# Designing a minibinder against a Bacillus AMP-binding enzyme

The target is an AMP-binding enzyme from Bacillus.

Target sequence: QIKIRGYRVELGEVSNQLLEHKNVQQAVVIDQVDSNGKKFLCAYIVVDDEKVMGSIREYLAQKLPEYMIPQYFVKLEKLPLTPNGKIDRKVLPEPKLIEDDKSLN

Starting binder sequence: GESEVEAFNLPLKDESQFPLVEKFGLDYLRNKGLNIDLLRFVFEPKGKGPDFRARIRVYSKSDFTESEAEAMSDLPAELFKEFRQ

All structures and binding effects described here are predicted by computation; none is measured in a laboratory.

## The binder's first strand and loops

The starting binder is the first template, the design on which edits are made. What happens with F to P at position 8, in its first strand, plus F to M at position 64, in a loop?

The pair is predicted to weaken binding, so the template stays. Neither design can be placed reliably on the target, leaving no contacts to explain the result. Proline generally suits strands poorly, but either edit could be responsible.

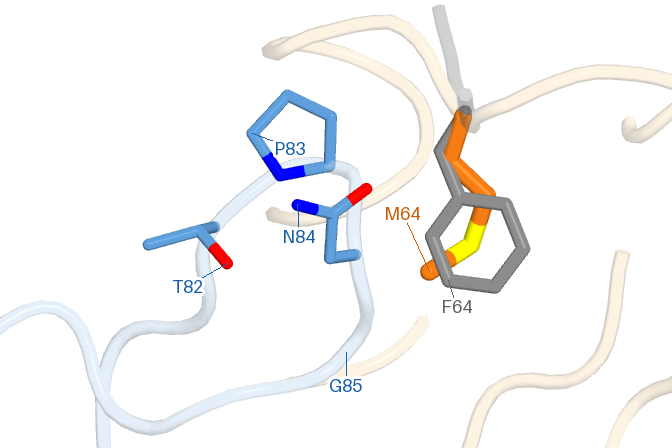
F to M at position 64, with the old side chain gray, the new one orange and target residues T82, P83, N84 and G85 blue. Here and below, any dashes link polar atoms that lie close in one sampled model; a bond that most other predictions lack is treated as absent in the text.

What about F to S at position 8, together with R to Q at loop position 84?

This candidate is computed to be unfavorable and is dropped. Its placement is also uncertain. Serine is smaller and less inclined to form strands than phenylalanine, though its effect cannot be separated from the loop edit.

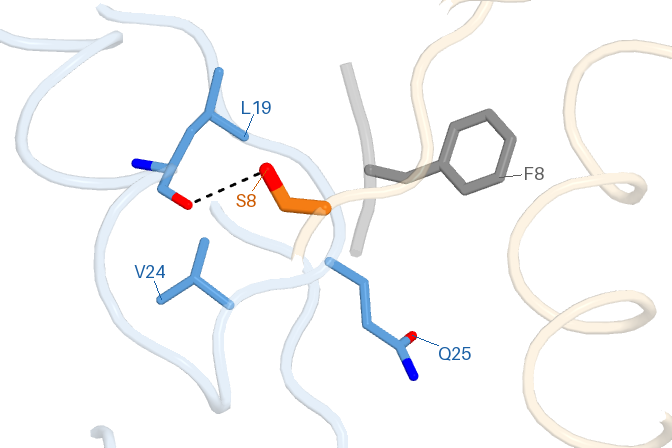
F to S at position 8, with the old binder overlaid on the new pose and target L19, V24 and Q25 drawn.

How does A to L at position 7, in the first strand, fare?

It is predicted to boost binding greatly, and this candidate becomes the template. The binder now has a well-defined position, with L7 resting against target L19. Leucine reaches farther than alanine and probably supplies a hydrophobic anchor against this target helix.

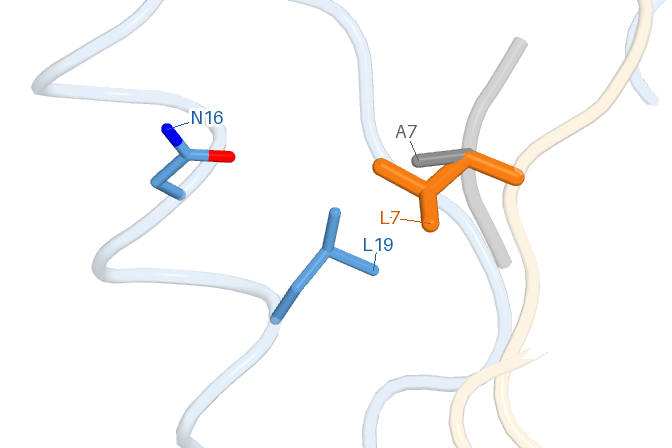
A to L at position 7, shown with target N16 and L19.

## The second helix and the length of the first strand

What follows from A to Y at position 69 and D to N at position 74, both in the binder's second helix?

Together they are predicted to be severely damaging, and neither is kept. In the template, A69 grazes target L81, T82 and P83, while D74 forms a salt bridge with target K78. The candidate has no reliable placement. Tyrosine may be too bulky, and asparagine gives up the negative charge, but their separate costs are unknown.

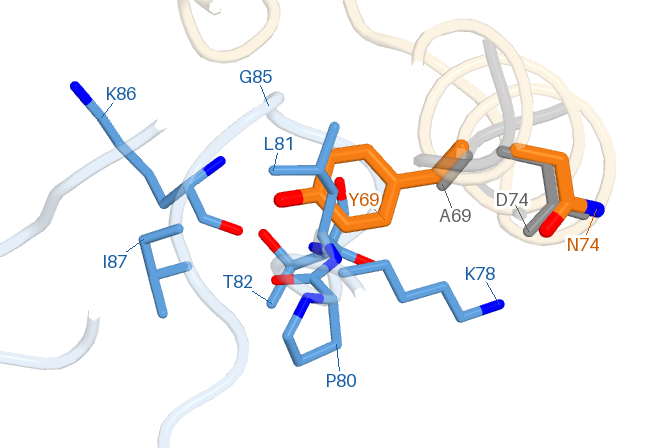
A to Y at position 69 and D to N at position 74, overlaid on the earlier pose near target K78, L81 and T82.

How does the template respond to F to H at position 8 with T to L at loop position 65?

The edits are predicted to diminish binding sharply and are discarded. Binder F8 lies against target Q26, whereas binder T65 has no consistent partner. The candidate's position becomes uncertain. The smaller, more polar histidine ring is a plausible cause, though it is not tested alone.

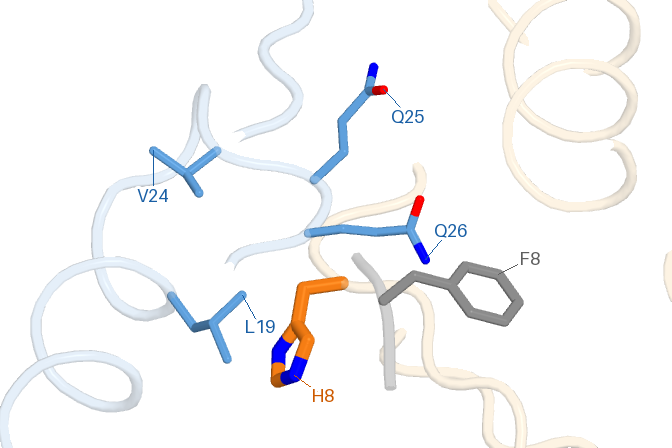
F to H at position 8, shown with target L19, V24, Q25 and Q26.

What is the effect of L to Y at position 7 combined with D to W at loop position 51?

The combination is computed to be highly unfavorable, and the template stands. Binder L7 meets target L19 and binder D51 pairs with target K22, but after the edits no dependable arrangement emerges. Tyrosine may fit the leucine contact poorly, and tryptophan cannot form the salt bridge. Either or both could matter.

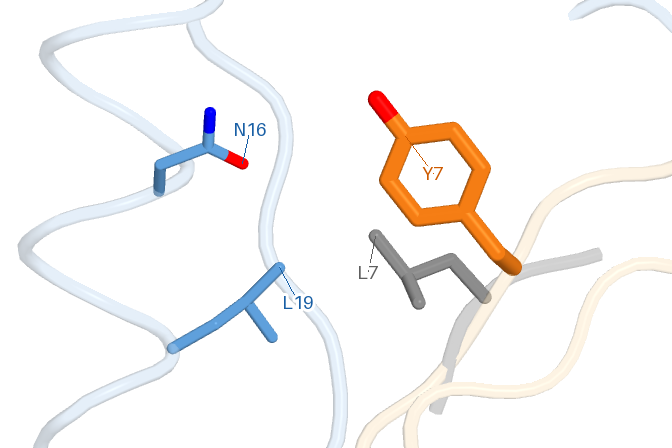
L to Y at position 7, shown with target N16 and L19.

What does E to L at position 4, early in the first strand, do by itself?

It is predicted to weaken binding greatly and is set aside. Binder E4 only skims target G85, yet the candidate loses its defined placement. So faint a contact does not explain the loss.

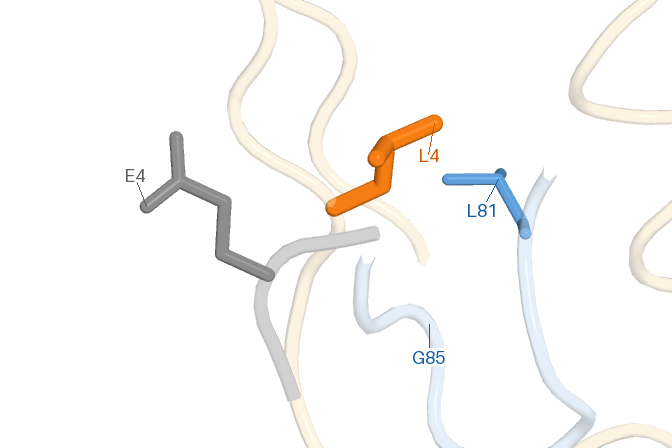
E to L at position 4, superimposed on the earlier pose beside target L81 and G85.

And P to V at position 11, farther along the same strand?

This edit is predicted to be very damaging, so proline stays. Binder P11 has no lasting contact with the target, but the valine candidate cannot be positioned reliably. The contacts offer no explanation; proline may help hold the binder's own shape.

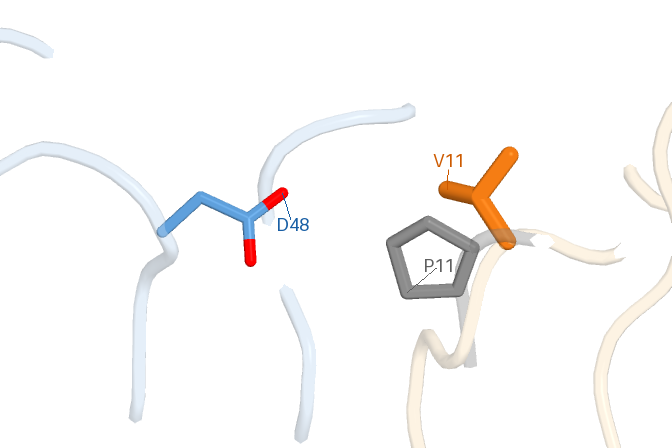
P to V at position 11, superimposed on the earlier pose with target D48.

What comes of E to H at position 6, in the first strand?

It is predicted to strengthen binding greatly and joins L7 in the template. Binder E6 hydrogen-bonds to target Q26, while H6 instead settles against target L81. Elsewhere, binder V5 and F64 gain contact with target G85, and binder D63 gains a hydrogen bond to target N84. Binder S73 and F80 lose their packing against target L81 and Q25, respectively. A mostly neutral ring probably suits the nonpolar leucine better than a carboxylate does, and the shifted fit may also contribute.

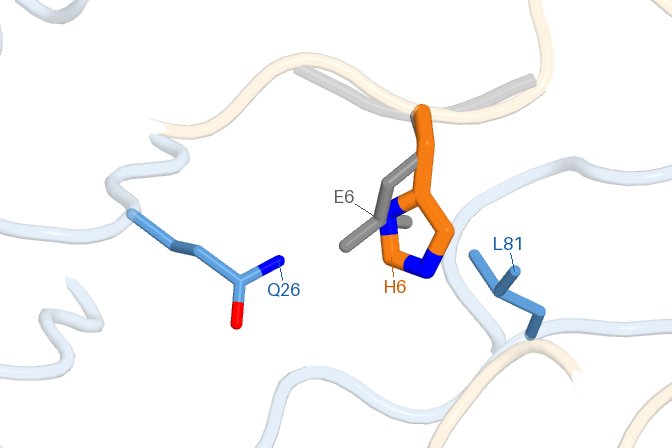
E to H at position 6, shown with target Q26 and L81.

How do V to W at strand position 5 and D to V at loop position 51 fare together?

They are computed to be strongly unfavorable and are not adopted. In the template, V5 sits against target G85 and D51 forms a salt bridge with target K22. The candidate's placement is unresolved. Glycine lets a small side chain approach the backbone closely, so tryptophan may crowd it, but the lost charge could equally be responsible.

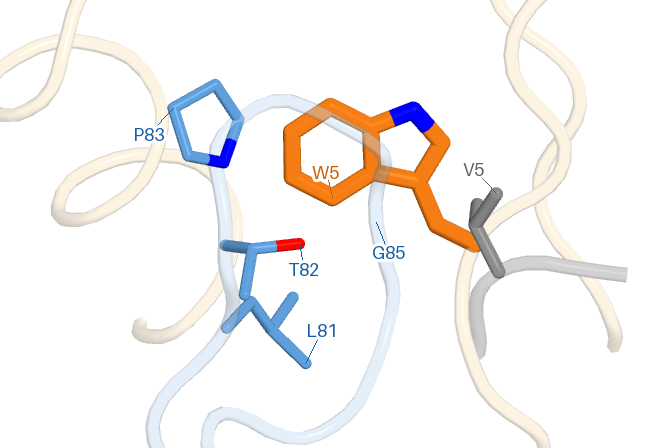
V to W at position 5, shown with target L81, T82, P83 and G85.

What happens when E to L at position 4 accompanies H to L at position 6?

The pair is predicted to be advantageous, and both edits enter the template. Binder L4 brushes target G85 and K86, where E4 brushes only the glycine. Binder L6 lightly touches target Q26 and L81, replacing histidine's closer contact with the latter. Binder S73 trades a hydrogen bond to the backbone of target L81 for packing against that residue.

These light contacts do not clearly explain the gain, and neither edit can claim it alone. However, L4 fares badly alongside binder E6 and well alongside L6, suggesting that a nonpolar position 6 suits this site better than an acidic one.

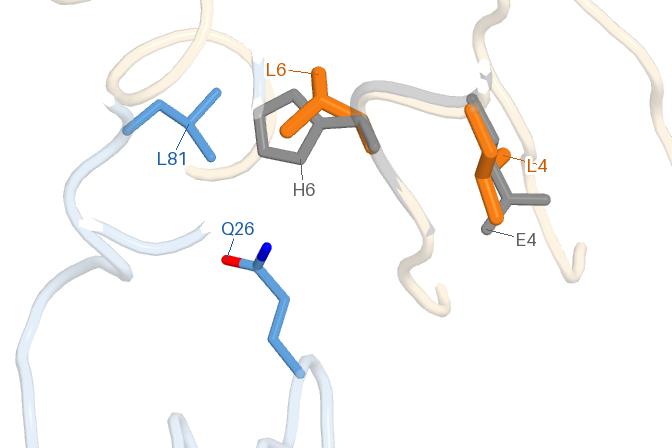
H to L at position 6 and E to L at position 4, shown with target Q26 and L81.

## The face of the second helix

What does E to K at position 70, in the second helix, do to this template?

It is predicted to be tolerated, with essentially no change, so the template keeps E70. A salt bridge with target K78 gives way to neighboring positive charges. Binder D74 also pairs with that lysine and may compensate, while flexible lysines may ease the repulsion by turning toward water.

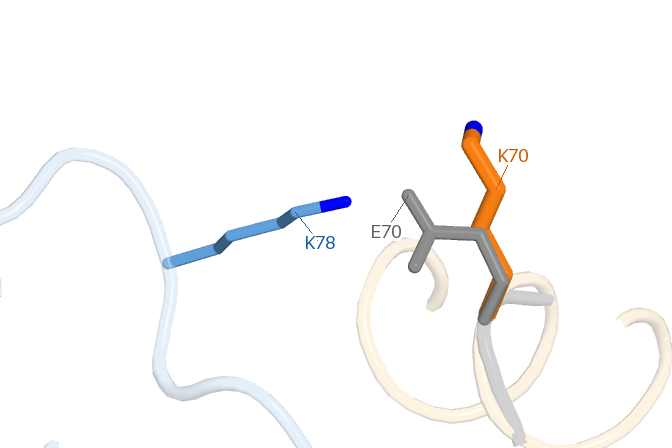
E to K at position 70, shown with target K78.

What about F to S at position 80, later in that helix?

The edit is computed to be roughly neutral and is not carried forward. Binder F80 rests against target Q25 and D48, whereas serine just grazes the glutamine. An aromatic ring against these polar residues apparently contributes little.

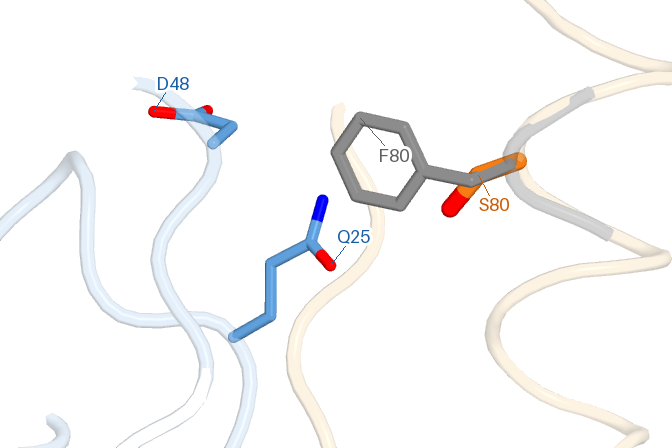
F to S at position 80, shown with target Q25 and D48.

## Where strand and helix meet the target

How does F to R at position 8 fare as a single edit?

It is predicted to diminish binding greatly, and F8 stays. Phenylalanine lies against target Q26, but arginine finds no stable partner. Contact with target G85 passes from binder V5 to L4. The salt bridge with target E20 passes from binder K46 to R53, which stops resting on target K22. The ring probably helps seat the strand, consistent with the losses in the paired candidates carrying proline, serine or histidine here.

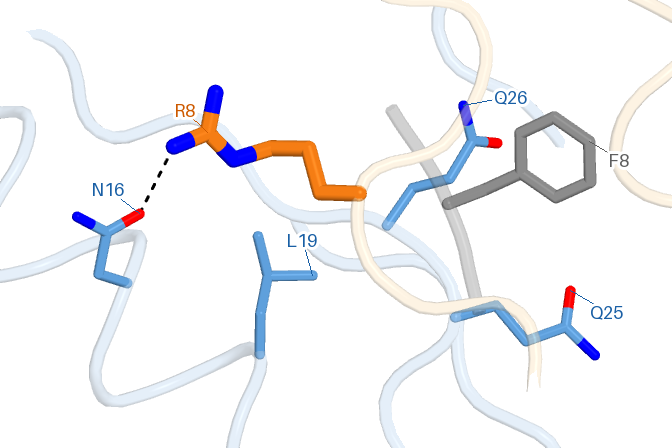
F to R at position 8, shown with target N16, L19, Q25 and Q26.

What results from L to R at position 6?

It is computed to be very unfavorable, so leucine remains. Binder L6 only brushes target Q26 and L81, while arginine presses against target L79 and L81 and hydrogen-bonds to the backbone of the former. Binder S73 switches from packing against target L81 to bonding with its backbone. The added contacts may fail to repay the cost of drawing a charge out of water and in among leucines. Glutamate's poor showing here fits that reading.

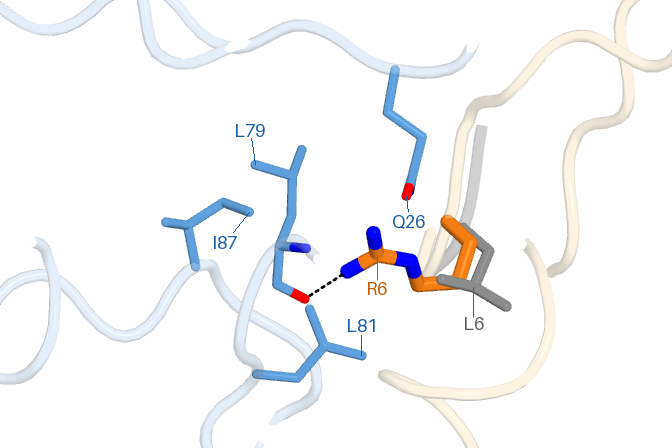
L to R at position 6, shown with target Q26, L79, L81 and I87.

What is the effect of S to L at position 73, in the second helix?

It is predicted to be severely damaging and is rejected. Binder S73 fits against target L81, whereas the leucine candidate has no trustworthy placement. Space is probably too tight for a larger side chain, even beside a hydrophobic partner.

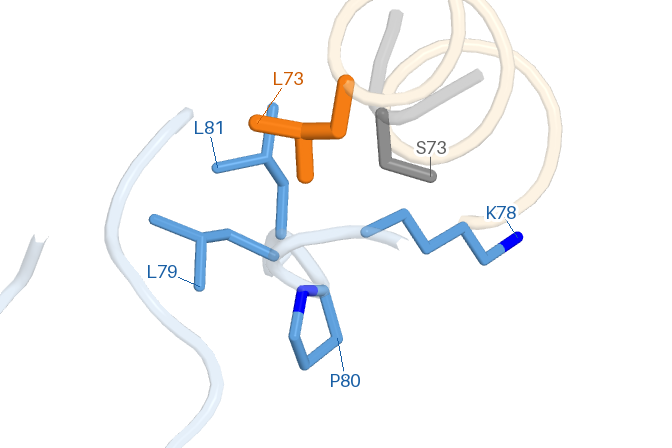
S to L at position 73, overlaid on the earlier pose with target K78, L79, P80 and L81.

How does N to Y at position 9, in the first strand, fare?

It is predicted to weaken binding, and the template is retained. Binder N9 hydrogen-bonds to the backbone of target L19 and V24. Tyrosine replaces those bonds with packing against target L19, while the main-chain bond to target Q25 persists. Binder L7 loses its contact with target L19, and binder K46 loses its salt bridge with target E20. Binder R53 shifts its hydrogen bonding from the backbone of target E20 to that of target L19, H21 and V24. The ring seems to displace the leucine anchor while sacrificing a well-placed amide.

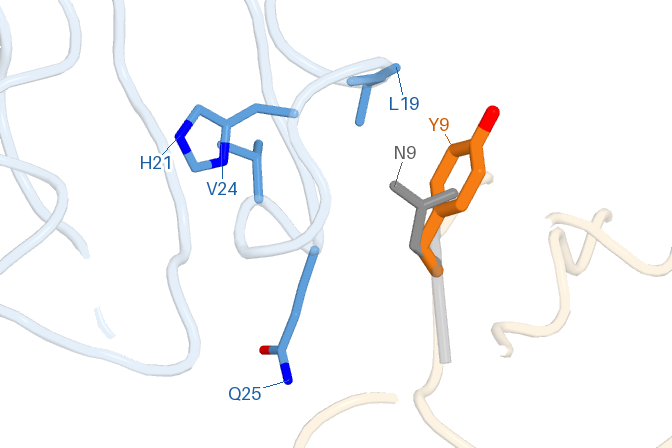
N to Y at position 9, shown with target L19, H21, V24 and Q25.

## The whole interface

The best design overall carries E to L at position 4, E to L at position 6 and A to L at position 7. It is predicted to bind far better than the starting binder, with a confidently modelled interface.

Final binder sequence: GESLVLLFNLPLKDESQFPLVEKFGLDYLRNKGLNIDLLRFVFEPKGKGPDFRARIRVYSKSDFTESEAEAMSDLPAELFKEFRQ

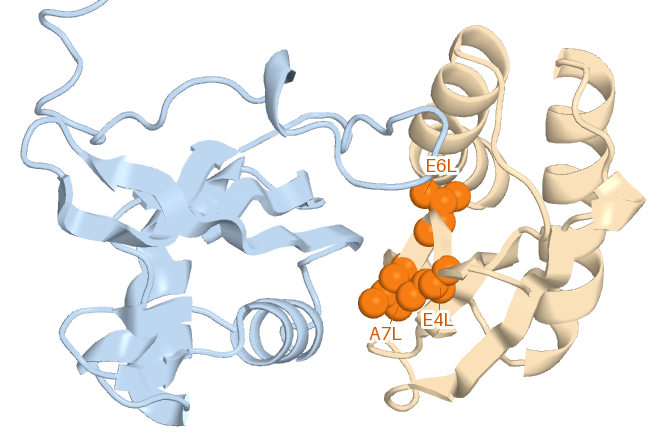
The final complex, with the target pale blue, the binder pale orange and side chains that differ from the start as orange spheres.

The predictions favor a first strand with leucine at position 7 against target L19, phenylalanine at 8 against target Q26, and asparagine at 9 bonding to the target backbone. Near target L81, they favor leucine or histidine at binder position 6 and a small serine at 73. Leucine at 4 is supported only alongside leucine at 6.

Around this core, binder V5, D63 and F64 meet the target loop from P83 to G85. Salt bridges join binder K46 and R55 to target E20, binder D51 to target K22, and binder D74 to target K78, though none of these supporting residues is tested alone. Binder position 70 tolerates lysine, and position 80 tolerates serine.

The predictions argue against a charge at binder position 6, added bulk at 9 or 73, and replacing the binder's F8 or P11.